# Editing a Minibinder Against a Methyltransferase Type 11 Protein

The target is a methyltransferase type 11 protein from leotiomyceta, and the chain used here may be only one domain of it.

Target sequence: MNMNACIADWPRFLRQCFDNLQPGGYIEAKETDTTSTSDDGSYPPTCALYKLQETIRAAMDKLGMTMHAPAKMKGWLIDAGFVDVEERVFKLPFNAWPKDPEIKQIGRYQLVQYLDALAPYALGTLVDILGWTREEMEVAVAEARKDLRNTKFHGYNTLRVVTGRKPRADEV

Starting design, a minibinder: MSEELEKLKKDLEKLGYGNAYVDVSAEKSPDGRLVYVIEIYLFNDDDDDNDVLVGEIRLYQPN

Every structure and every binding outcome described here was computed by a model; none was measured in a laboratory.

## 1. L15I

The first change is L15I, on the binder's first helix. In the starting design, which is the first parent, Leu15 rests against the target's Arg12 and Phe13. Isoleucine keeps the side chain nonpolar and about the same size, but moves its branch closer to the backbone.

The two designs come out level in the prediction, so the starting design remains the parent. Ile15 still lies against Arg12 and Phe13, now also touches Asp9, and its backbone hydrogen-bonds to the backbone of Ala8. Elsewhere, binder Leu53 loses its contact with Met1. The likely reason for so little change is that one nonpolar side chain has replaced another of equal size.

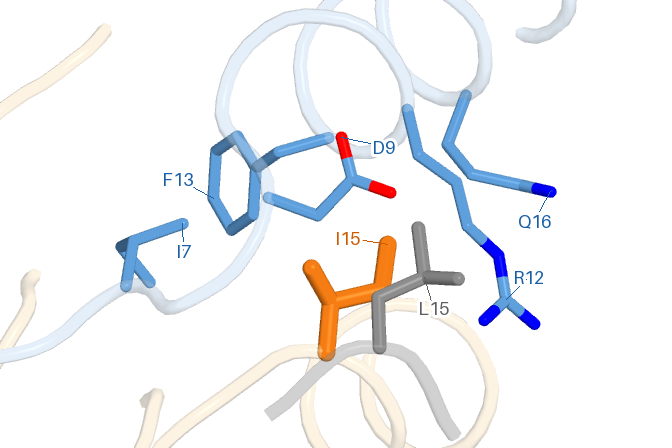
Close-up of L15I, with the old leucine in gray, the new isoleucine in orange and target residues Ile7, Asp9, Arg12, Phe13 and Gln16 in blue. The close-ups each come from a single predicted structure, whose polar contacts are dashed; the discussion ignores those that don't recur across predictions.

## 2. I40T

I40T is on the binder's second strand. The parent's Ile40 sits against the target's Met3, Cys6 and Ile7, a largely nonpolar group. Threonine is smaller and carries a hydroxyl group.

Predicted affinity stays about where it was, and the parent is unchanged. Thr40 keeps Met3 and Cys6 but no longer reaches Ile7, as might be expected of a smaller side chain. Around it, binder Ile38 gains Phe13, Leu42 gains Pro120 and Val52 gains Ala117, while Tyr17 loses Ile7, Leu53 loses Met1 and Val54 loses a backbone hydrogen bond with Met3. These gains and losses may roughly cancel.

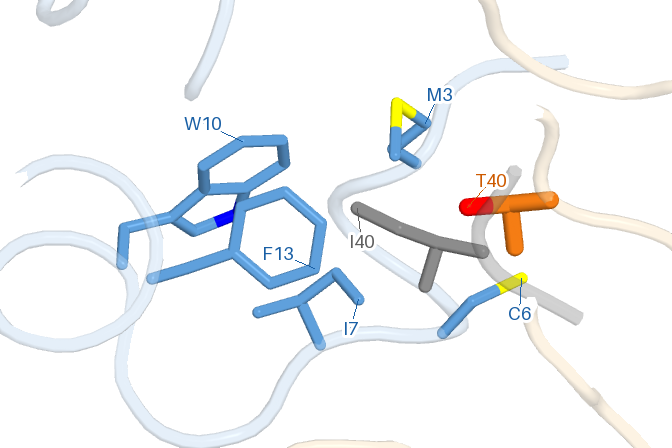
Close-up of I40T, with target residues Met3, Cys6, Ile7, Trp10 and Phe13.

## 3. L59I

L59I is on the binder's third strand, the one that runs alongside a target strand. Leu59 in the parent packs against the target's Cys17, Leu21 and Ile27. As at position 15, leucine gives way to isoleucine, with size and polarity nearly unchanged.

This design ranks level with its parent in the prediction and is not carried forward. Ile59 keeps Leu21 and Ile27, and exchanges Cys17 for Asn20. Binder Ile38 picks up Phe13 and Ile40 picks up Trp10, while Tyr17 loses Ile7, Leu53 loses Met1 and Val54 loses a backbone hydrogen bond with Asn2. The new residue is probably just as acceptable because it is still a nonpolar side chain against mostly nonpolar neighbors.

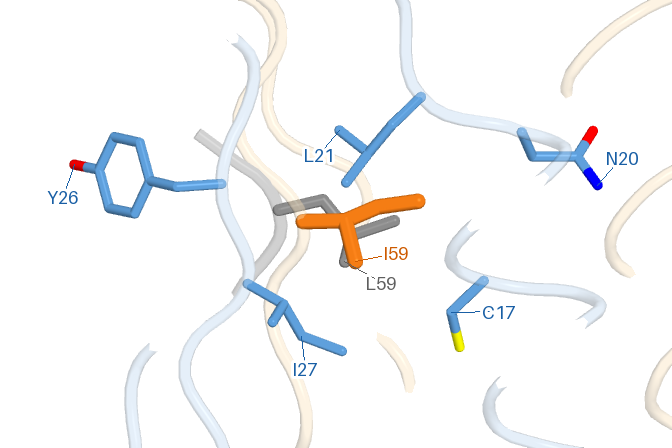
Close-up of L59I, with target residues Cys17, Asn20, Leu21, Tyr26 and Ile27.

## 4. D11Q

D11Q returns to the first helix. The parent's Asp11 touches the target's Gln16. Glutamine is longer than aspartate and has no charge, but it can still form hydrogen bonds.

The prediction hardly separates the two, and the starting design is still the parent. Gln11 only grazes Gln16 and forms no hydrogen bond with it. Ile38 gains Phe13, while Leu53 loses Met1 and Val54 loses its backbone bond with Asn2. Since Gln16 is itself uncharged, removing the negative charge at position 11 probably costs little.

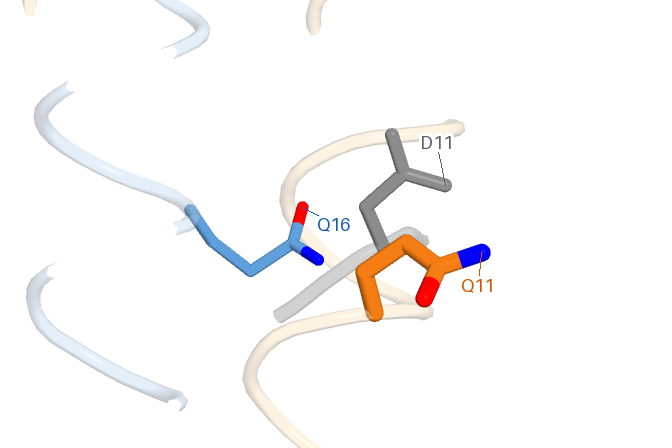
Close-up of D11Q, with target residue Gln16.

## 5. G16L

G16L is in the loop just after the first helix. Gly16 has no side chain, and in the parent it makes only slight contact with the target's Cys6. Leucine puts a nonpolar side chain at that point.

Predicted affinity rises, and the design with Leu16 becomes the new parent. Leu16 now packs firmly against Cys6. Farther away, binder Arg33 gains Tyr26, Leu42 gains Pro120 and Val52 gains Ala117, while Ile57 gives up Trp10. A plausible reason is the added nonpolar surface where glycine offered almost none, though the distant shifts may contribute too.

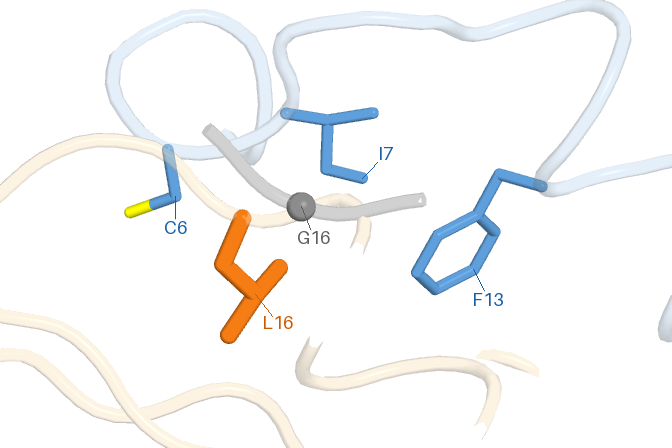
Close-up of G16L, with target residues Cys6, Ile7 and Phe13.

## 6. L8P

L8P is within the first helix. In the parent, Leu8 packs against the target's Asn20. Proline is also nonpolar, but its ring ties the side chain back to the backbone and removes the hydrogen that a helix normally uses for hydrogen bonding.

This is a poorer predicted binder, and the Leu16 design stays the parent. Pro8 makes only faint contact with Gln16 and Asn20, and the neighboring Asp11 loses its hold on Gln16. The likely cause is that proline fits badly inside a helix, disturbing the part of the binder that presents these residues.

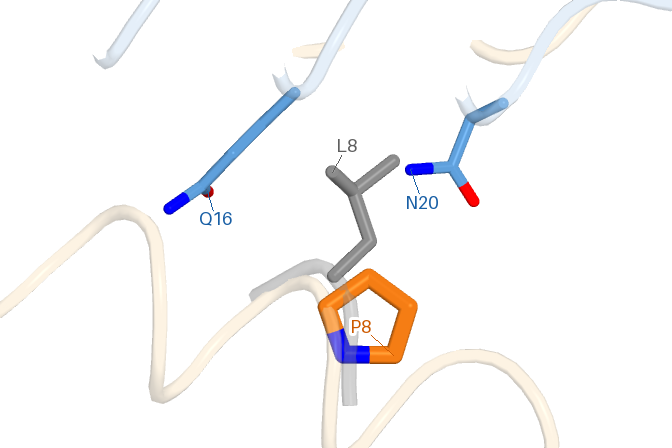
Close-up of L8P, with target residues Gln16 and Asn20.

## 7. L12W

L12W is also on the first helix, one turn further along. The parent's Leu12 rests on the target's Phe13 and Gln16. Tryptophan is much larger, is aromatic, and can form a hydrogen bond through its ring nitrogen.

The tryptophan design comes out behind in the prediction, so the parent does not change. On contacts alone this is surprising: Trp12 keeps Phe13 and Gln16, adds Cys17, and its side chain hydrogen-bonds to the backbone of Phe13. The one listed loss is Asp11's contact with Gln16. The contacts do not really explain the fall; the sheer size of tryptophan may be hard to accommodate here.

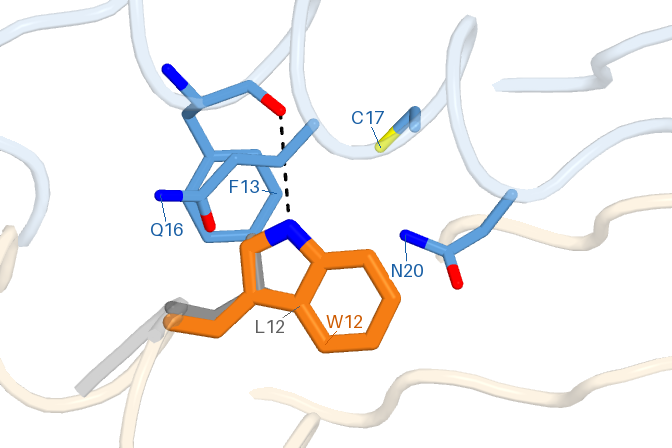
Close-up of L12W, with target residues Phe13, Gln16, Cys17 and Asn20.

## 8. L15W

L15W goes back to position 15, now in the Leu16 parent. There Leu15 packs against the target's Arg12 and Phe13, and its backbone hydrogen-bonds to the backbone of Ala8. Tryptophan again brings a much larger aromatic side chain.

No clear difference appears in the predicted ranking, and the parent is kept. Trp15 holds on to Arg12 and Phe13, adds Asp9, forms a side-chain hydrogen bond to Gln16, and makes backbone bonds with both Ala8 and Asp9. Other contacts move: Tyr17 gains Ala5, Val52 gains Tyr121 and Val54 gains Asn2, while Ile40 loses Ile7, Leu42 loses Pro120 and Val52 loses Ala117. The local gains may be offset by those losses.

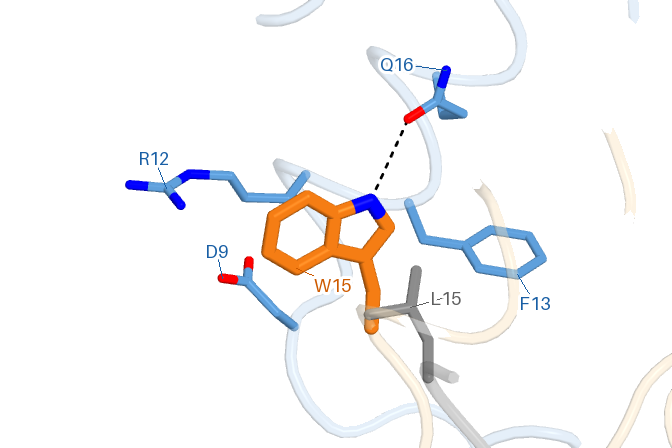
Close-up of L15W, with target residues Asp9, Arg12, Phe13 and Gln16.

## 9. N44Y

N44Y is in the loop that follows the binder's second strand. In the parent, Asn44 is small and polar and just brushes the target's Pro120. Tyrosine has a long aromatic side chain that ends in a hydroxyl group.

This design ranks better than its parent in the prediction and takes its place. Tyr44 packs against Ala119, Pro120, Leu123, Arg134 and Met137, and hydrogen-bonds to Arg134 and Glu138. Elsewhere, the side chain of Asn19 bonds to the backbone of Pro120, Val52 gains Asp116 and Ile57 gains Cys17, while Leu15 loses its backbone bond with Ala8 and Ile40 loses Cys6 and Ile7. Tyrosine probably helps because its ring can lie against nonpolar residues while its hydroxyl meets polar ones.

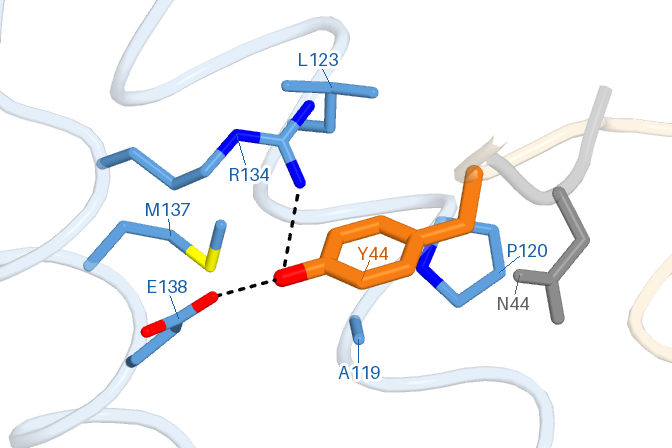
Close-up of N44Y, with target residues Ala119, Pro120, Leu123, Arg134, Met137 and Glu138.

## 10. L53K

L53K is on the third strand, in a parent that now carries both Leu16 and Tyr44. Leu53 is at the margin of the interface, making only weak contact with the target's Met1. Lysine replaces a nonpolar side chain with a long, positively charged one.

Predicted affinity is essentially unmoved, and the parent stays. Lys53 makes equally weak contact with Met1 and Gln113, and Arg33 loses Tyr26. A residue that touches so little of the target probably has little influence on binding, whatever its charge.

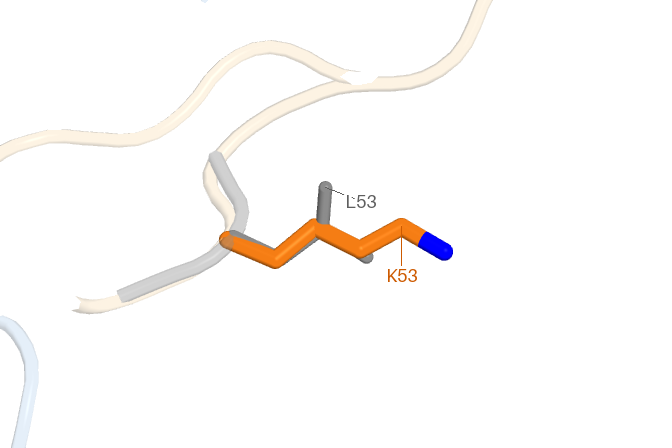
Close-up of L53K, where no target residue is close enough to be drawn.

## 11. Y17K

Y17K is in the loop after the first helix. The parent's Tyr17 packs against the target's Cys6, Ala8, Leu63 and Met65, and its backbone hydrogen-bonds to the backbone of Cys6. Lysine gives up the aromatic ring for a flexible, charged chain.

The outcome is a near tie in the prediction, with no change of parent. Lys17 keeps the backbone bond to Cys6, but of the side chain's contacts only Ala8 remains. The contacts alone would suggest a loss, and they do not explain why the prediction shows none. The surviving backbone bond, which does not depend on the side chain, may be part of the answer.

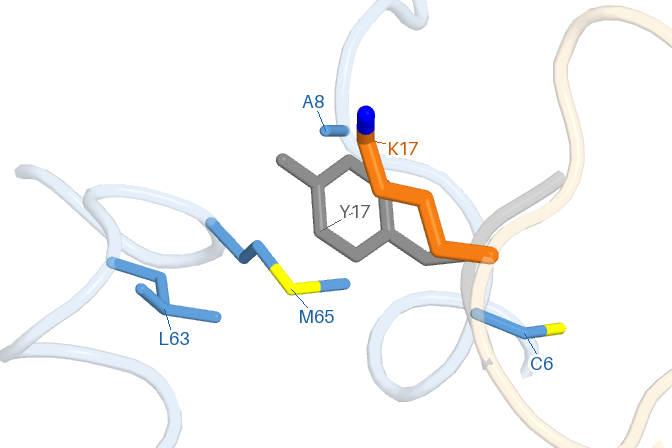
Close-up of Y17K, with target residues Cys6, Ala8, Leu63 and Met65.

## 12. L15K

L15K puts a charged residue at position 15. In the current parent, Leu15 packs against the target's Arg12 and Phe13. Lysine is long enough to reach both, but it carries a positive charge.

The lysine design is a poorer predicted binder, and the parent is retained. Lys15 still touches Arg12 and Phe13, so the contact list at this position looks the same; nearby, Tyr17 loses Cys6. The likely problem is charge, since lysine and Arg12 are both positive. Isoleucine and tryptophan, both uncharged, held level here.

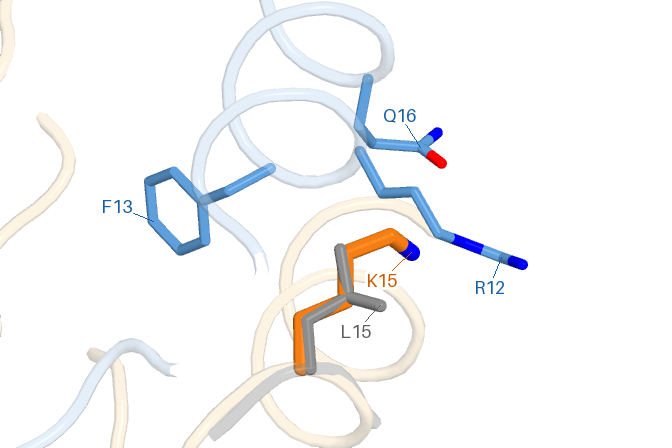
Close-up of L15K, with target residues Arg12, Phe13 and Gln16.

## 13. L16I

L16I revisits the loop position that was once glycine. In the current parent, Leu16 packs against the target's Ile7. Isoleucine has the same size and polarity, with a different branching point.

The two are predicted to bind about equally well, and Leu16 stays in the parent. Ile16 packs against Ile7 just as leucine does, and no other contact is listed as changing. The simplest reading is that both side chains offer similar nonpolar surface.

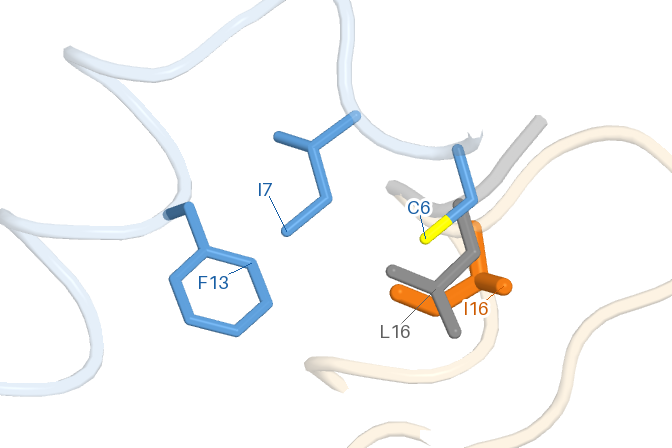
Close-up of L16I, with target residues Cys6, Ile7 and Phe13.

## 14. Y17R

Y17R tries the other long, positively charged residue at position 17. As before, the parent's Tyr17 touches Cys6, Ala8, Leu63 and Met65 and makes a backbone bond with Cys6. The target's Asp128 is not far away.

Again the prediction shows no real difference, and the parent stands. Arg17 forms a salt bridge with Asp128, its side chain hydrogen-bonds to the backbone of Ala5 and Gly124, and it packs against Cys6, Leu63, Met65 and Ile129. The backbone bond to Cys6 remains. In exchange, Glu56 loses its backbone bond with Lys30 and Ile57 loses Cys17. Those losses on the third strand may offset the new polar contacts.

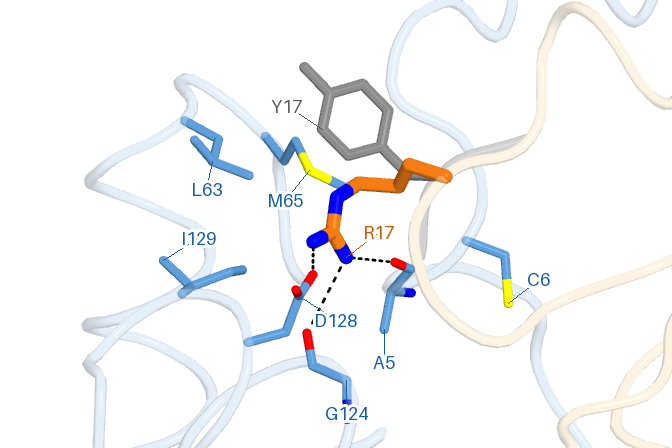
Close-up of Y17R, with target residues Ala5, Cys6, Leu63, Met65, Gly124, Asp128 and Ile129.

## 15. Y60L

Y60L is near the end of the third strand. The parent's Tyr60 packs against the target's Tyr26, and the two residues also share a backbone hydrogen bond. Leucine is nonpolar too, but smaller and not aromatic.

Leucine neither gains nor loses noticeably in predicted affinity, and Tyr60 is kept. Leu60 retains both the packing and the backbone bond with Tyr26. Arg58 gains Glu28, Glu56 comes close to that same negatively charged residue, and Arg33 loses Tyr26. An aromatic ring is apparently not essential here, perhaps because the backbone bond persists without it.

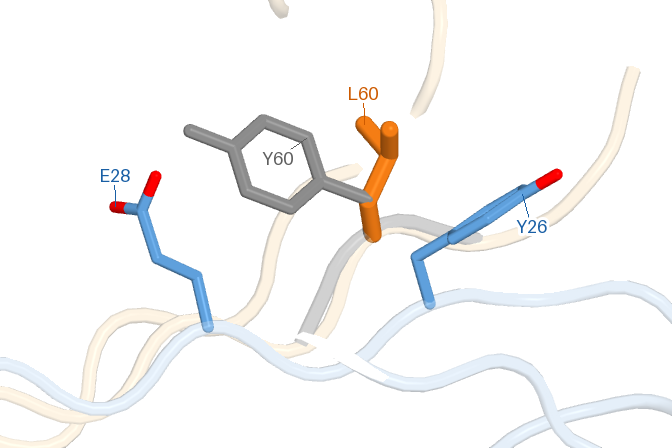
Close-up of Y60L, with target residues Tyr26 and Glu28.

## 16. Y60M

Y60M tests the same position with a longer, more flexible nonpolar side chain. The parent is the same, with Tyr60 both packed against the target's Tyr26 and bonded to it through the backbone.

Methionine matches the parent in the prediction and is not carried forward. Met60 keeps both interactions with Tyr26. Glu56 again sits near the like-charged Glu28, Arg33 loses Tyr26 and Val52 loses Pro120. As with leucine, a nonpolar side chain beside an intact backbone bond seems to be enough.

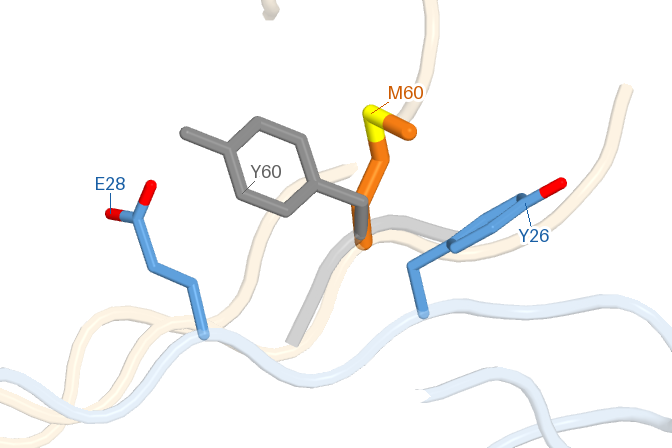
Close-up of Y60M, with target residues Tyr26 and Glu28.

## 17. L16V

L16V trims the side chain at position 16. The parent's Leu16 packs against the target's Ile7; valine is also nonpolar but smaller.

Valine and leucine are almost indistinguishable in the prediction, so the parent keeps Leu16. Val16 touches both Cys6 and Ile7. Asn19 gains Leu123, while Arg33 loses Tyr26 and Val52 loses Pro120. Nonpolar character probably matters more here than exact size.

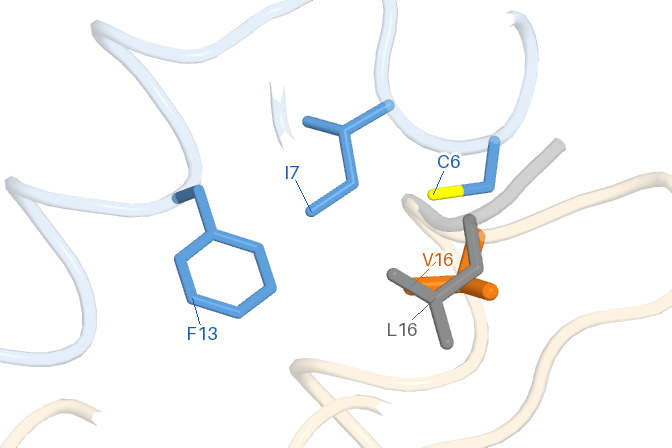
Close-up of L16V, with target residues Cys6, Ile7 and Phe13.

## The best design

The overall best is the parent that carries G16L and N44Y. It ranks far better than the starting design in the prediction, and its modelled interface is confident.

Final design: MSEELEKLKKDLEKLLYGNAYVDVSAEKSPDGRLVYVIEIYLFYDDDDDNDVLVGEIRLYQPN

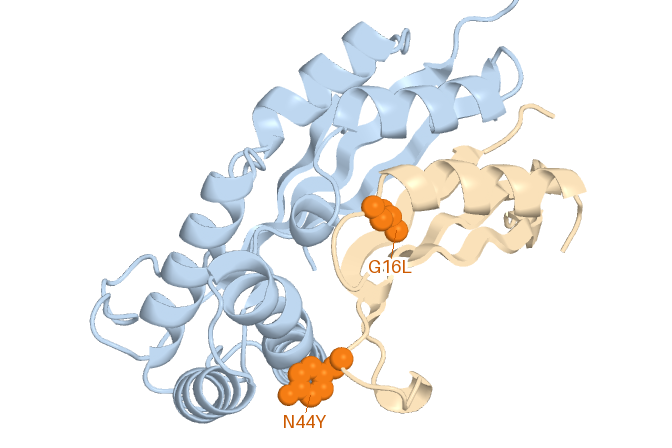
The whole final complex, with the target in pale blue, the binder in pale orange and the side chains that differ from the start shown as orange spheres.

## What this target wants from a binder

The predictions favor filling two places that the starting design left nearly empty. At position 16, beside Cys6 and Ile7, they favor a nonpolar side chain: leucine improves on glycine, and isoleucine and valine do about as well as leucine. At position 44, beside Ala119, Pro120, Leu123, Arg134, Met137 and Glu138, they favor tyrosine over asparagine. No other residue was tried there, so the separate worth of its ring and its hydroxyl is unknown.

On the first helix, position 15 faces Arg12 and Phe13 and accepts leucine, isoleucine or tryptophan, but a positive charge is best avoided. Position 12 is better left as leucine than enlarged to tryptophan, and proline should be kept out of the helix at position 8.

Other positions are more forgiving. Tyrosine, lysine and arginine are predicted to be roughly equal at 17, as are tyrosine, leucine and methionine at 60. The single changes tried at 11, 40, 53 and 59 also made little difference. The third strand's backbone bonds with Asn2, Tyr26, Glu28 and Lys30 run through the final model and look worth preserving, although no change tested them directly.

The broader lesson is that adding contacts is not enough. Tryptophan at 12 and arginine at 17 both gained them without ranking better, while the two improvements came where the parent had barely been touching the target.